The starting design is a 67-residue minibinder whose three helices and long loop lie against the cyanophage baseplate Pam3 plug gp18 domain-containing protein. All structures and effects described here come from modelling, without experimental testing.

Target sequence: MRIEIDKNKIPYVFTFKSGSEIYLLRIKHFKTNDRIYVDIMDEDGEILLENEKLICGRPLGWFMLEDDNKNINNDFLNCYIVPLAQDNKEIPVTFENFCETVFLEYFEIEEDEEDVE

Starting design: MSASARRRRARRAFRPFRSYFIANYGDAGRSNPDDPGDRDEKLWQPVSAKNPGYHEFAALLIELRDQ

Folding the sequences together gives this model.
Amino acid sequence: MRIEIDKNKIPYVFTFKSGSEIYLLRIKHFKTNDRIYVDIMDEDGEILLENEKLICGRPLGWFMLEDDNKNINNDFLNCYIVPLAQDNKEIPVTFENFCETVFLEYFEIEEDEEDVE
Amino acid sequence: MSASARRRRARRAFRPFRSYFIANYGDAGRSNPDDPGDRDEKLWQPVSAKNPGYHEFAALLIELRDQ
């Protein structure tokens, strides 16, 4: 699924719904290196992840998505959010290509039988 | 293969992917906008190229996107 973003509104905050969860995403453009950064907040506005740079193929907050016991971290995202280029090349994500040929995609994390009691 | 089966395989591939990146990408791979070297970006491709869990994970996500 694609996260709909209007690059002409950057910087801005919008609600992102995934399953029954609501998050706030802040999209930012740092002009010094021409890169896109994202803040992720919970429904109440508490910061879950700050200043995550968009890198093609790299899930946002990849280190937080599971705990050391291979369980979903319930205090973080319930999905993979990944910048992907249309041609699947790992190019720098810049203001020019963002929302043109590089898009934020999200993917449900499938529950394991061990996650469900 | 169904979408649900692809998601389950992607999650199973994520576990070794994450472990490998913690060990080999570590703190350098955490975004830091004050890092003038952009180490997270510079190290991403060479570390991911050696991570077999990442290759499977990424391929399954691309298949899911293209459904």

The binder's first helix presents arginines to the target's acidic tail and nonpolar side chains to target W62. The loop and second helix meet target R35, K53 and R58, while the third helix covers target P59, Y80 and F107. Each step makes substitutions in the best design so far and is compared with it.

What happens with F14W+D40R? Predicted affinity decreases, and the starting design stays. In the binder's first helix, W14 keeps the contact with target W62 and adds P59. In the second, R40 gives up aspartate's salt bridges to target K53 and R58, and binder G29 loses its hydrogen bond to R58. A positive charge beside basic residues is a plausible cost, though the substitutions are not tested separately.

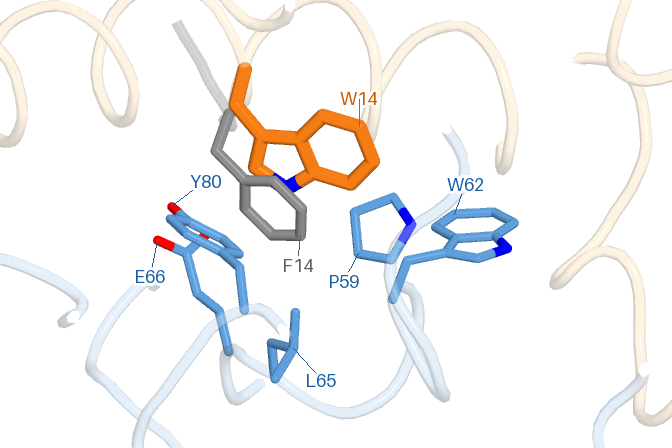
F14W near target P59, W62 and Y80, with the old side chain gray, the new one orange and target residues blue. Here and below, any dashes link polar atoms that lie close in one sampled model; some don't hold up in repeat predictions, and the text doesn't count them.

How does I22A+F57Q fare? It comes out far behind in the prediction and is dropped. The model cannot place this variant reliably, so only the old contacts offer clues: binder I22 rests against target W62, and F57, in the third helix, against target P59 and Y80. Shrinking one and making the other polar probably weakens both hydrophobic patches.

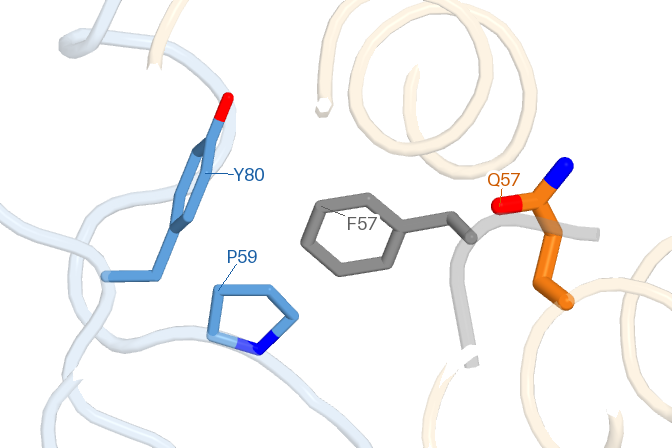
F57Q near target P59 and Y80, with the variant overlaid on the earlier pose.

What about F57K alone? It is expected to hurt badly and is discarded, again with no dependable binding geometry. This time position 57 is isolated. The rings of target P59 and Y80 likely suit an aromatic neighbor much better than a flexible, charged one.

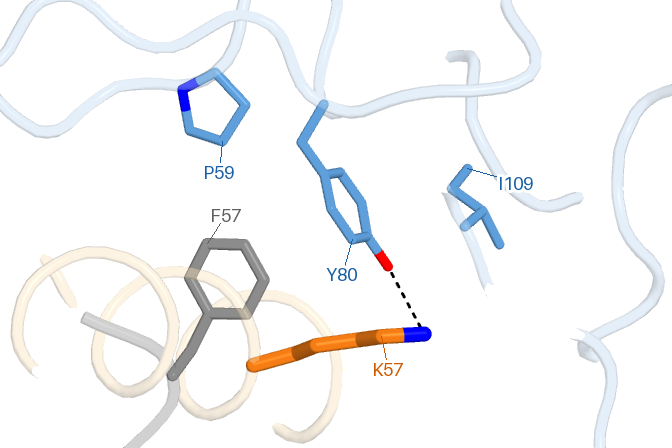
F57K near target P59, Y80 and I109.

What does R8K+D40L do? The pair is predicted to be harmless but no improvement, and is not kept. Binder K8 still touches target E110, while its salt bridge moves to E113. L40 only grazes target K53 and I55, but nearby binder D38 gains a bridge to target R35. The bridges from position 40 thus appear replaceable.

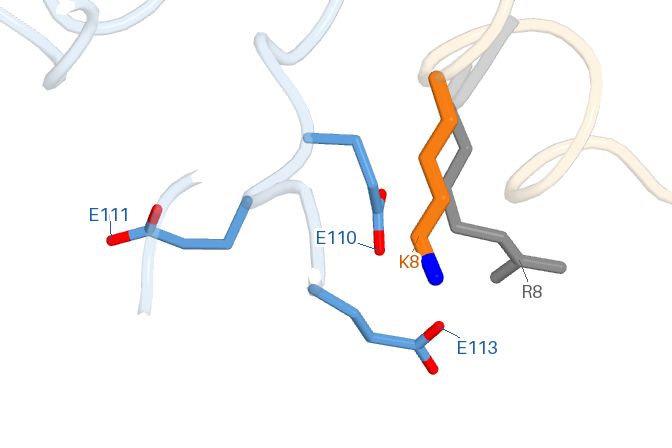
R8K near target E110, E111 and E113.

How does L61I compare? Predicted affinity increases, making this the best design so far. In the third helix, isoleucine keeps leucine's contact with target F107 and adds V82, while binder R65 gains target L84. The branched side chain may fit these nonpolar strand residues more closely, even though binder R7 loses its bridge to target E108.

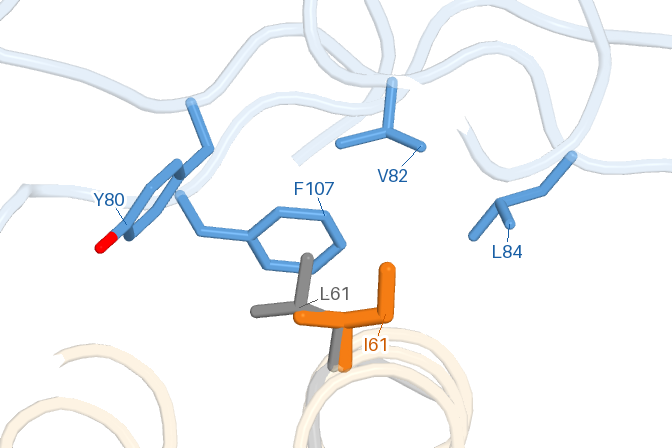
L61I near target V82, L84 and F107.

What follows from S48M+L64Y? The pair is expected to hurt and is set aside. Binder M48, in the second helix, reaches target E90, which serine hardly met. Y64 touches target F107 as leucine did, but neighboring binder R65 loses target L84 and F107. The larger ring may crowd this patch, although either substitution could be responsible.

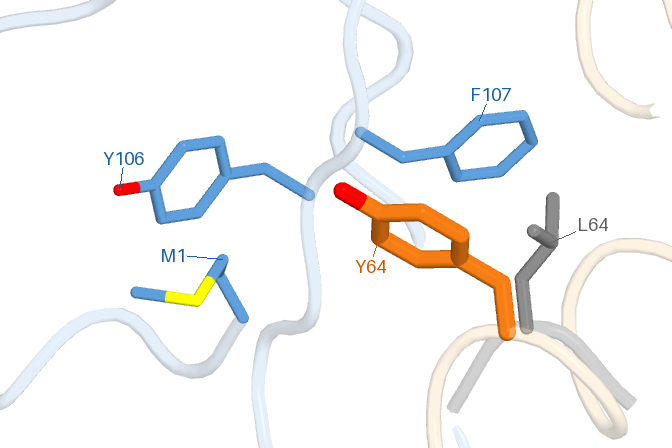
L64Y near target Y106 and F107.

What is the effect of R7H? It is predicted to be harmful, so arginine stays. Histidine in the first helix still lies against target E108 and E110 but forms no salt bridge to E110. Being shorter and mostly neutral, it probably complements these acids less well.

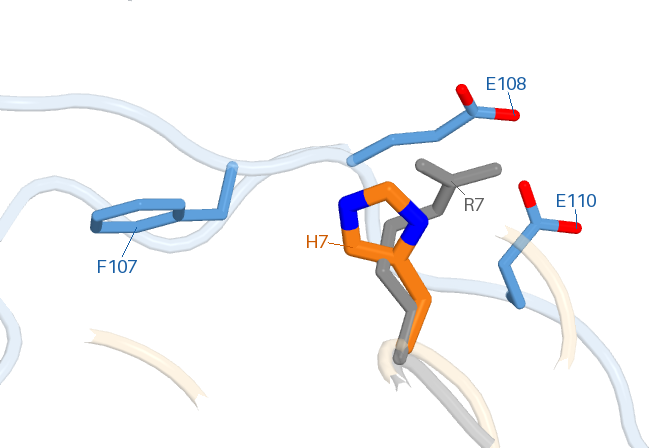
R7H near target F107, E108 and E110.

How does E41Y+I61L turn out? Predicted affinity decreases sharply, and the L61I design stands. Binder Y41, in the second helix, keeps target I55, adds I91 and P92, and hydrogen-bonds to the E90 backbone, but sacrifices glutamate's bridges to R35 and K53. Restored L61 loses target V82. Since that reversion merely restores the starting residue, the lost charge pairing likely explains much of the drop.

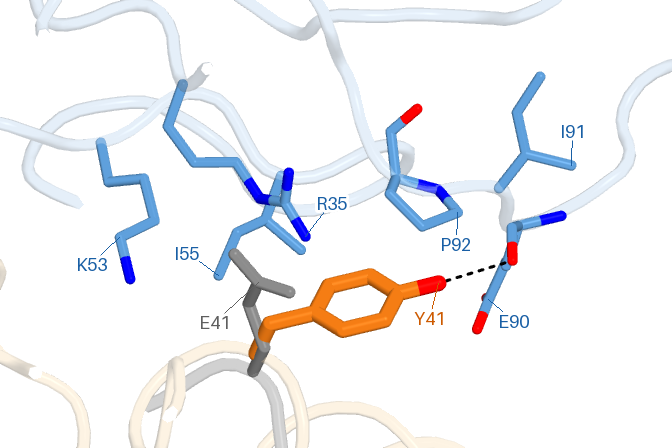
E41Y near target R35, K53, I55 and P92.

What comes of R7L+F14K? It falls far behind in the prediction and is dropped, with its placement on the target uncertain. Leucine cannot reproduce binder R7's bridge to target E110, and lysine puts a charge where binder F14 lay against target P59 and W62. Both changes plausibly mismatch their surroundings.

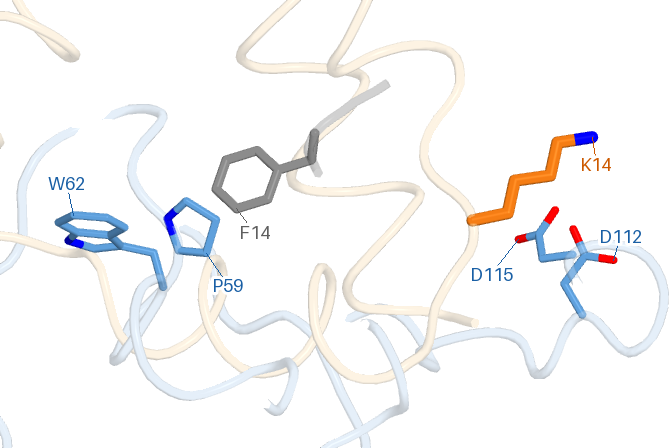
F14K near target P59 and W62, with the variant overlaid on the earlier pose.

Where does I62T leave the design? Predicted affinity decreases greatly, so isoleucine is retained. In the third helix, binder I62 sits against target N88, which the smaller threonine only brushes. Lost packing or a less stable helix may contribute, but the contacts do not explain so large an effect.

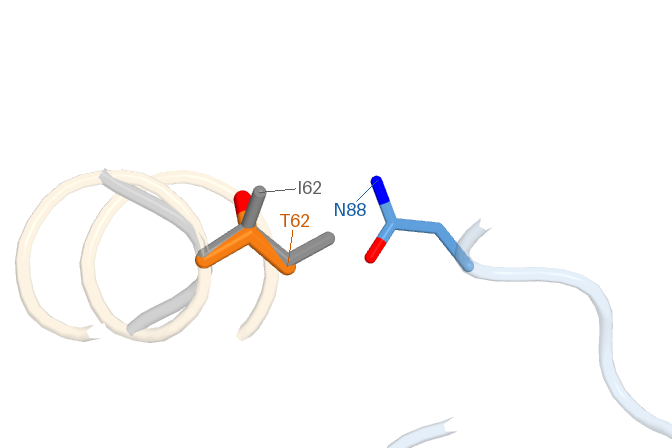
I62T near target N88.

What does R30E+R65Y bring? It is predicted to be very harmful, yields no trustworthy arrangement and is discarded. Binder R30, in the loop, had touched target F63. Binder R65 had lain along target L84, E105 and F107, hydrogen-bonding to N88 and the A85 backbone. Tyrosine is unlikely to do all this, though the two substitutions' effects cannot be separated.

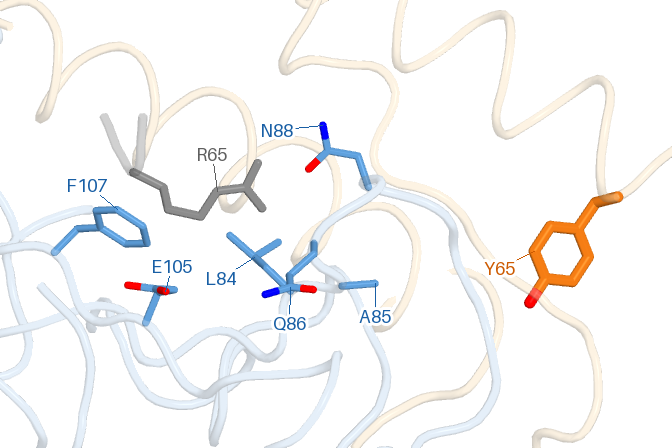
R65Y near target L84, A85, N88, E105 and F107, with the variant overlaid on the earlier pose.

What happens with Q45R+I61L? It comes out ahead in the prediction and becomes the best design so far. Binder Q45, in the second helix, scarcely reached target E90, whereas the longer arginine rests against P92. L61 now touches both target V82 and F107, so that contact does not require isoleucine. Only Q45R distinguishes this design from the start, which points to arginine as the source of the gain.

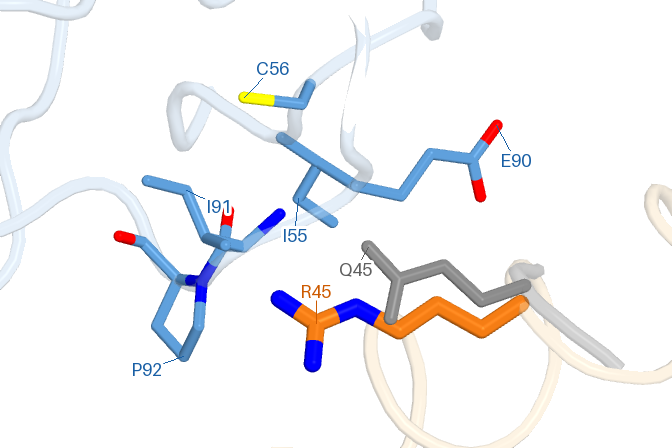
Q45R near target C56, E90 and P92.

How does I22D+Y54L perform? It is expected to hurt severely and is not kept. Binder D22 still meets target W62 but loses F63, placing a charge against an aromatic surface. In the third helix, L54 makes no lasting target contact, whereas tyrosine hydrogen-bonded to target E90 and the G57 backbone. Either loss could matter.

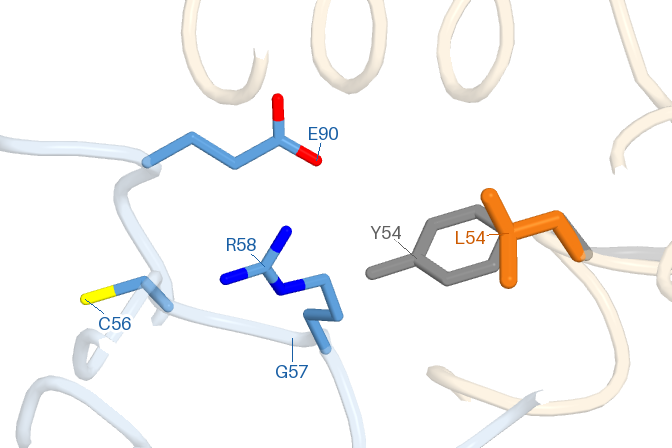
Y54L near target G57, R58 and E90.

What difference does R15Q make? Predicted affinity is essentially unchanged, and arginine remains. In the first helix, glutamine replaces the salt bridge to target E66 with a hydrogen bond and also bonds to the K70 backbone. These neutral interactions apparently compensate for the missing charge.

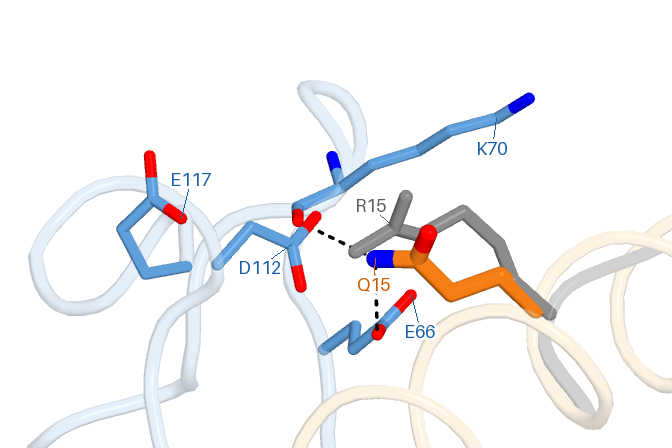
R15Q near target E66, K70 and D112.

What is the result of P46R+G53A? The pair is expected to help and is carried forward. Neither binder position holds a persistent target contact before or after, although binder D38 gains target N33 and R35, and binder R65 regains target L84. Proline and glycine both tend to destabilize helices, so replacing them may steady the second and third helices. Their separate contributions are unknown.

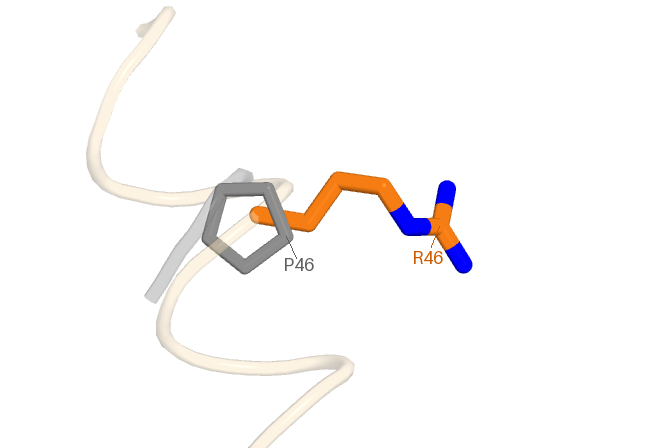
P46R, with no target residue close enough to be drawn.

How does R15L+L61K fare? It comes out far behind in the prediction and is dropped. Binder L15 touches target E66 and K70 but loses the bridges to E66 and D112. K61 adds a hydrogen bond to the target G57 backbone, yet brings a charge beside nonpolar V82 and F107. Because position 15 tolerated glutamine, lysine is the likelier problem, though leucine may also cost something.

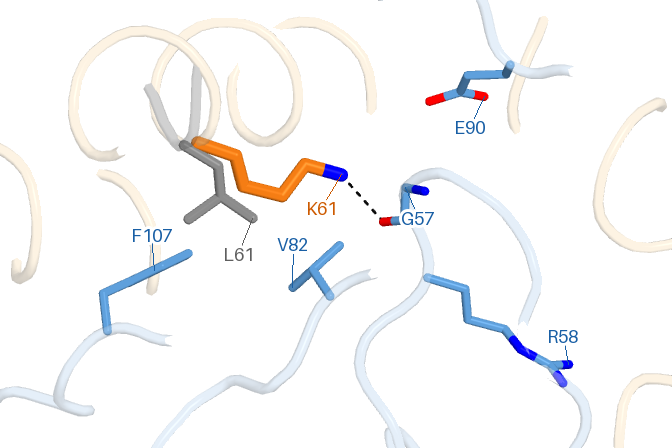
L61K near target G57, V82 and F107.

The best design overall carries Q45R+P46R+G53A and comes out far ahead of the start in the prediction. Its interface is confidently modelled, with binder R45 now forming a salt bridge to target E90 and a hydrogen bond to the C56 backbone.

Final design: MSASARRRRARRAFRPFRSYFIANYGDAGRSNPDDPGDRDEKLWRRVSAKNPAYHEFAALLIELRDQ

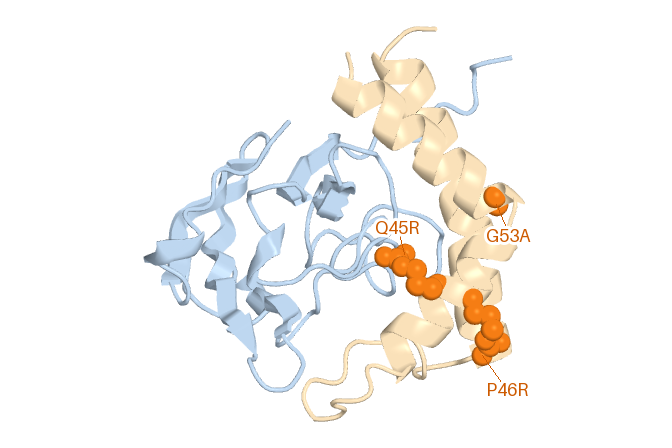
The whole final complex, with the target pale blue, the binder pale orange and side chains that differ from the start as orange spheres.

For this target, the predictions favor nonpolar side chains over the hydrophobic patches: binder F14 and I22 around target W62, F57 against P59 and Y80, and leucine or isoleucine at 61 against V82 and F107. They favor matched charges nearby, with binder R7 facing target E108 and E110, E41 facing R35 and K53, and R45 facing E90. Binder Y54, I62 and R65 are best retained, as are helix-friendly residues at 46 and 53, while positions 8, 15 and 40 allow some variation. The evidence is most direct at 7, 45, 57, 61 and 62, since other preferences rest largely on paired substitutions. The predictions argue against putting charges on the hydrophobic patches, shrinking I62, or trading the salt bridges at 7 and 41 for neutral contacts.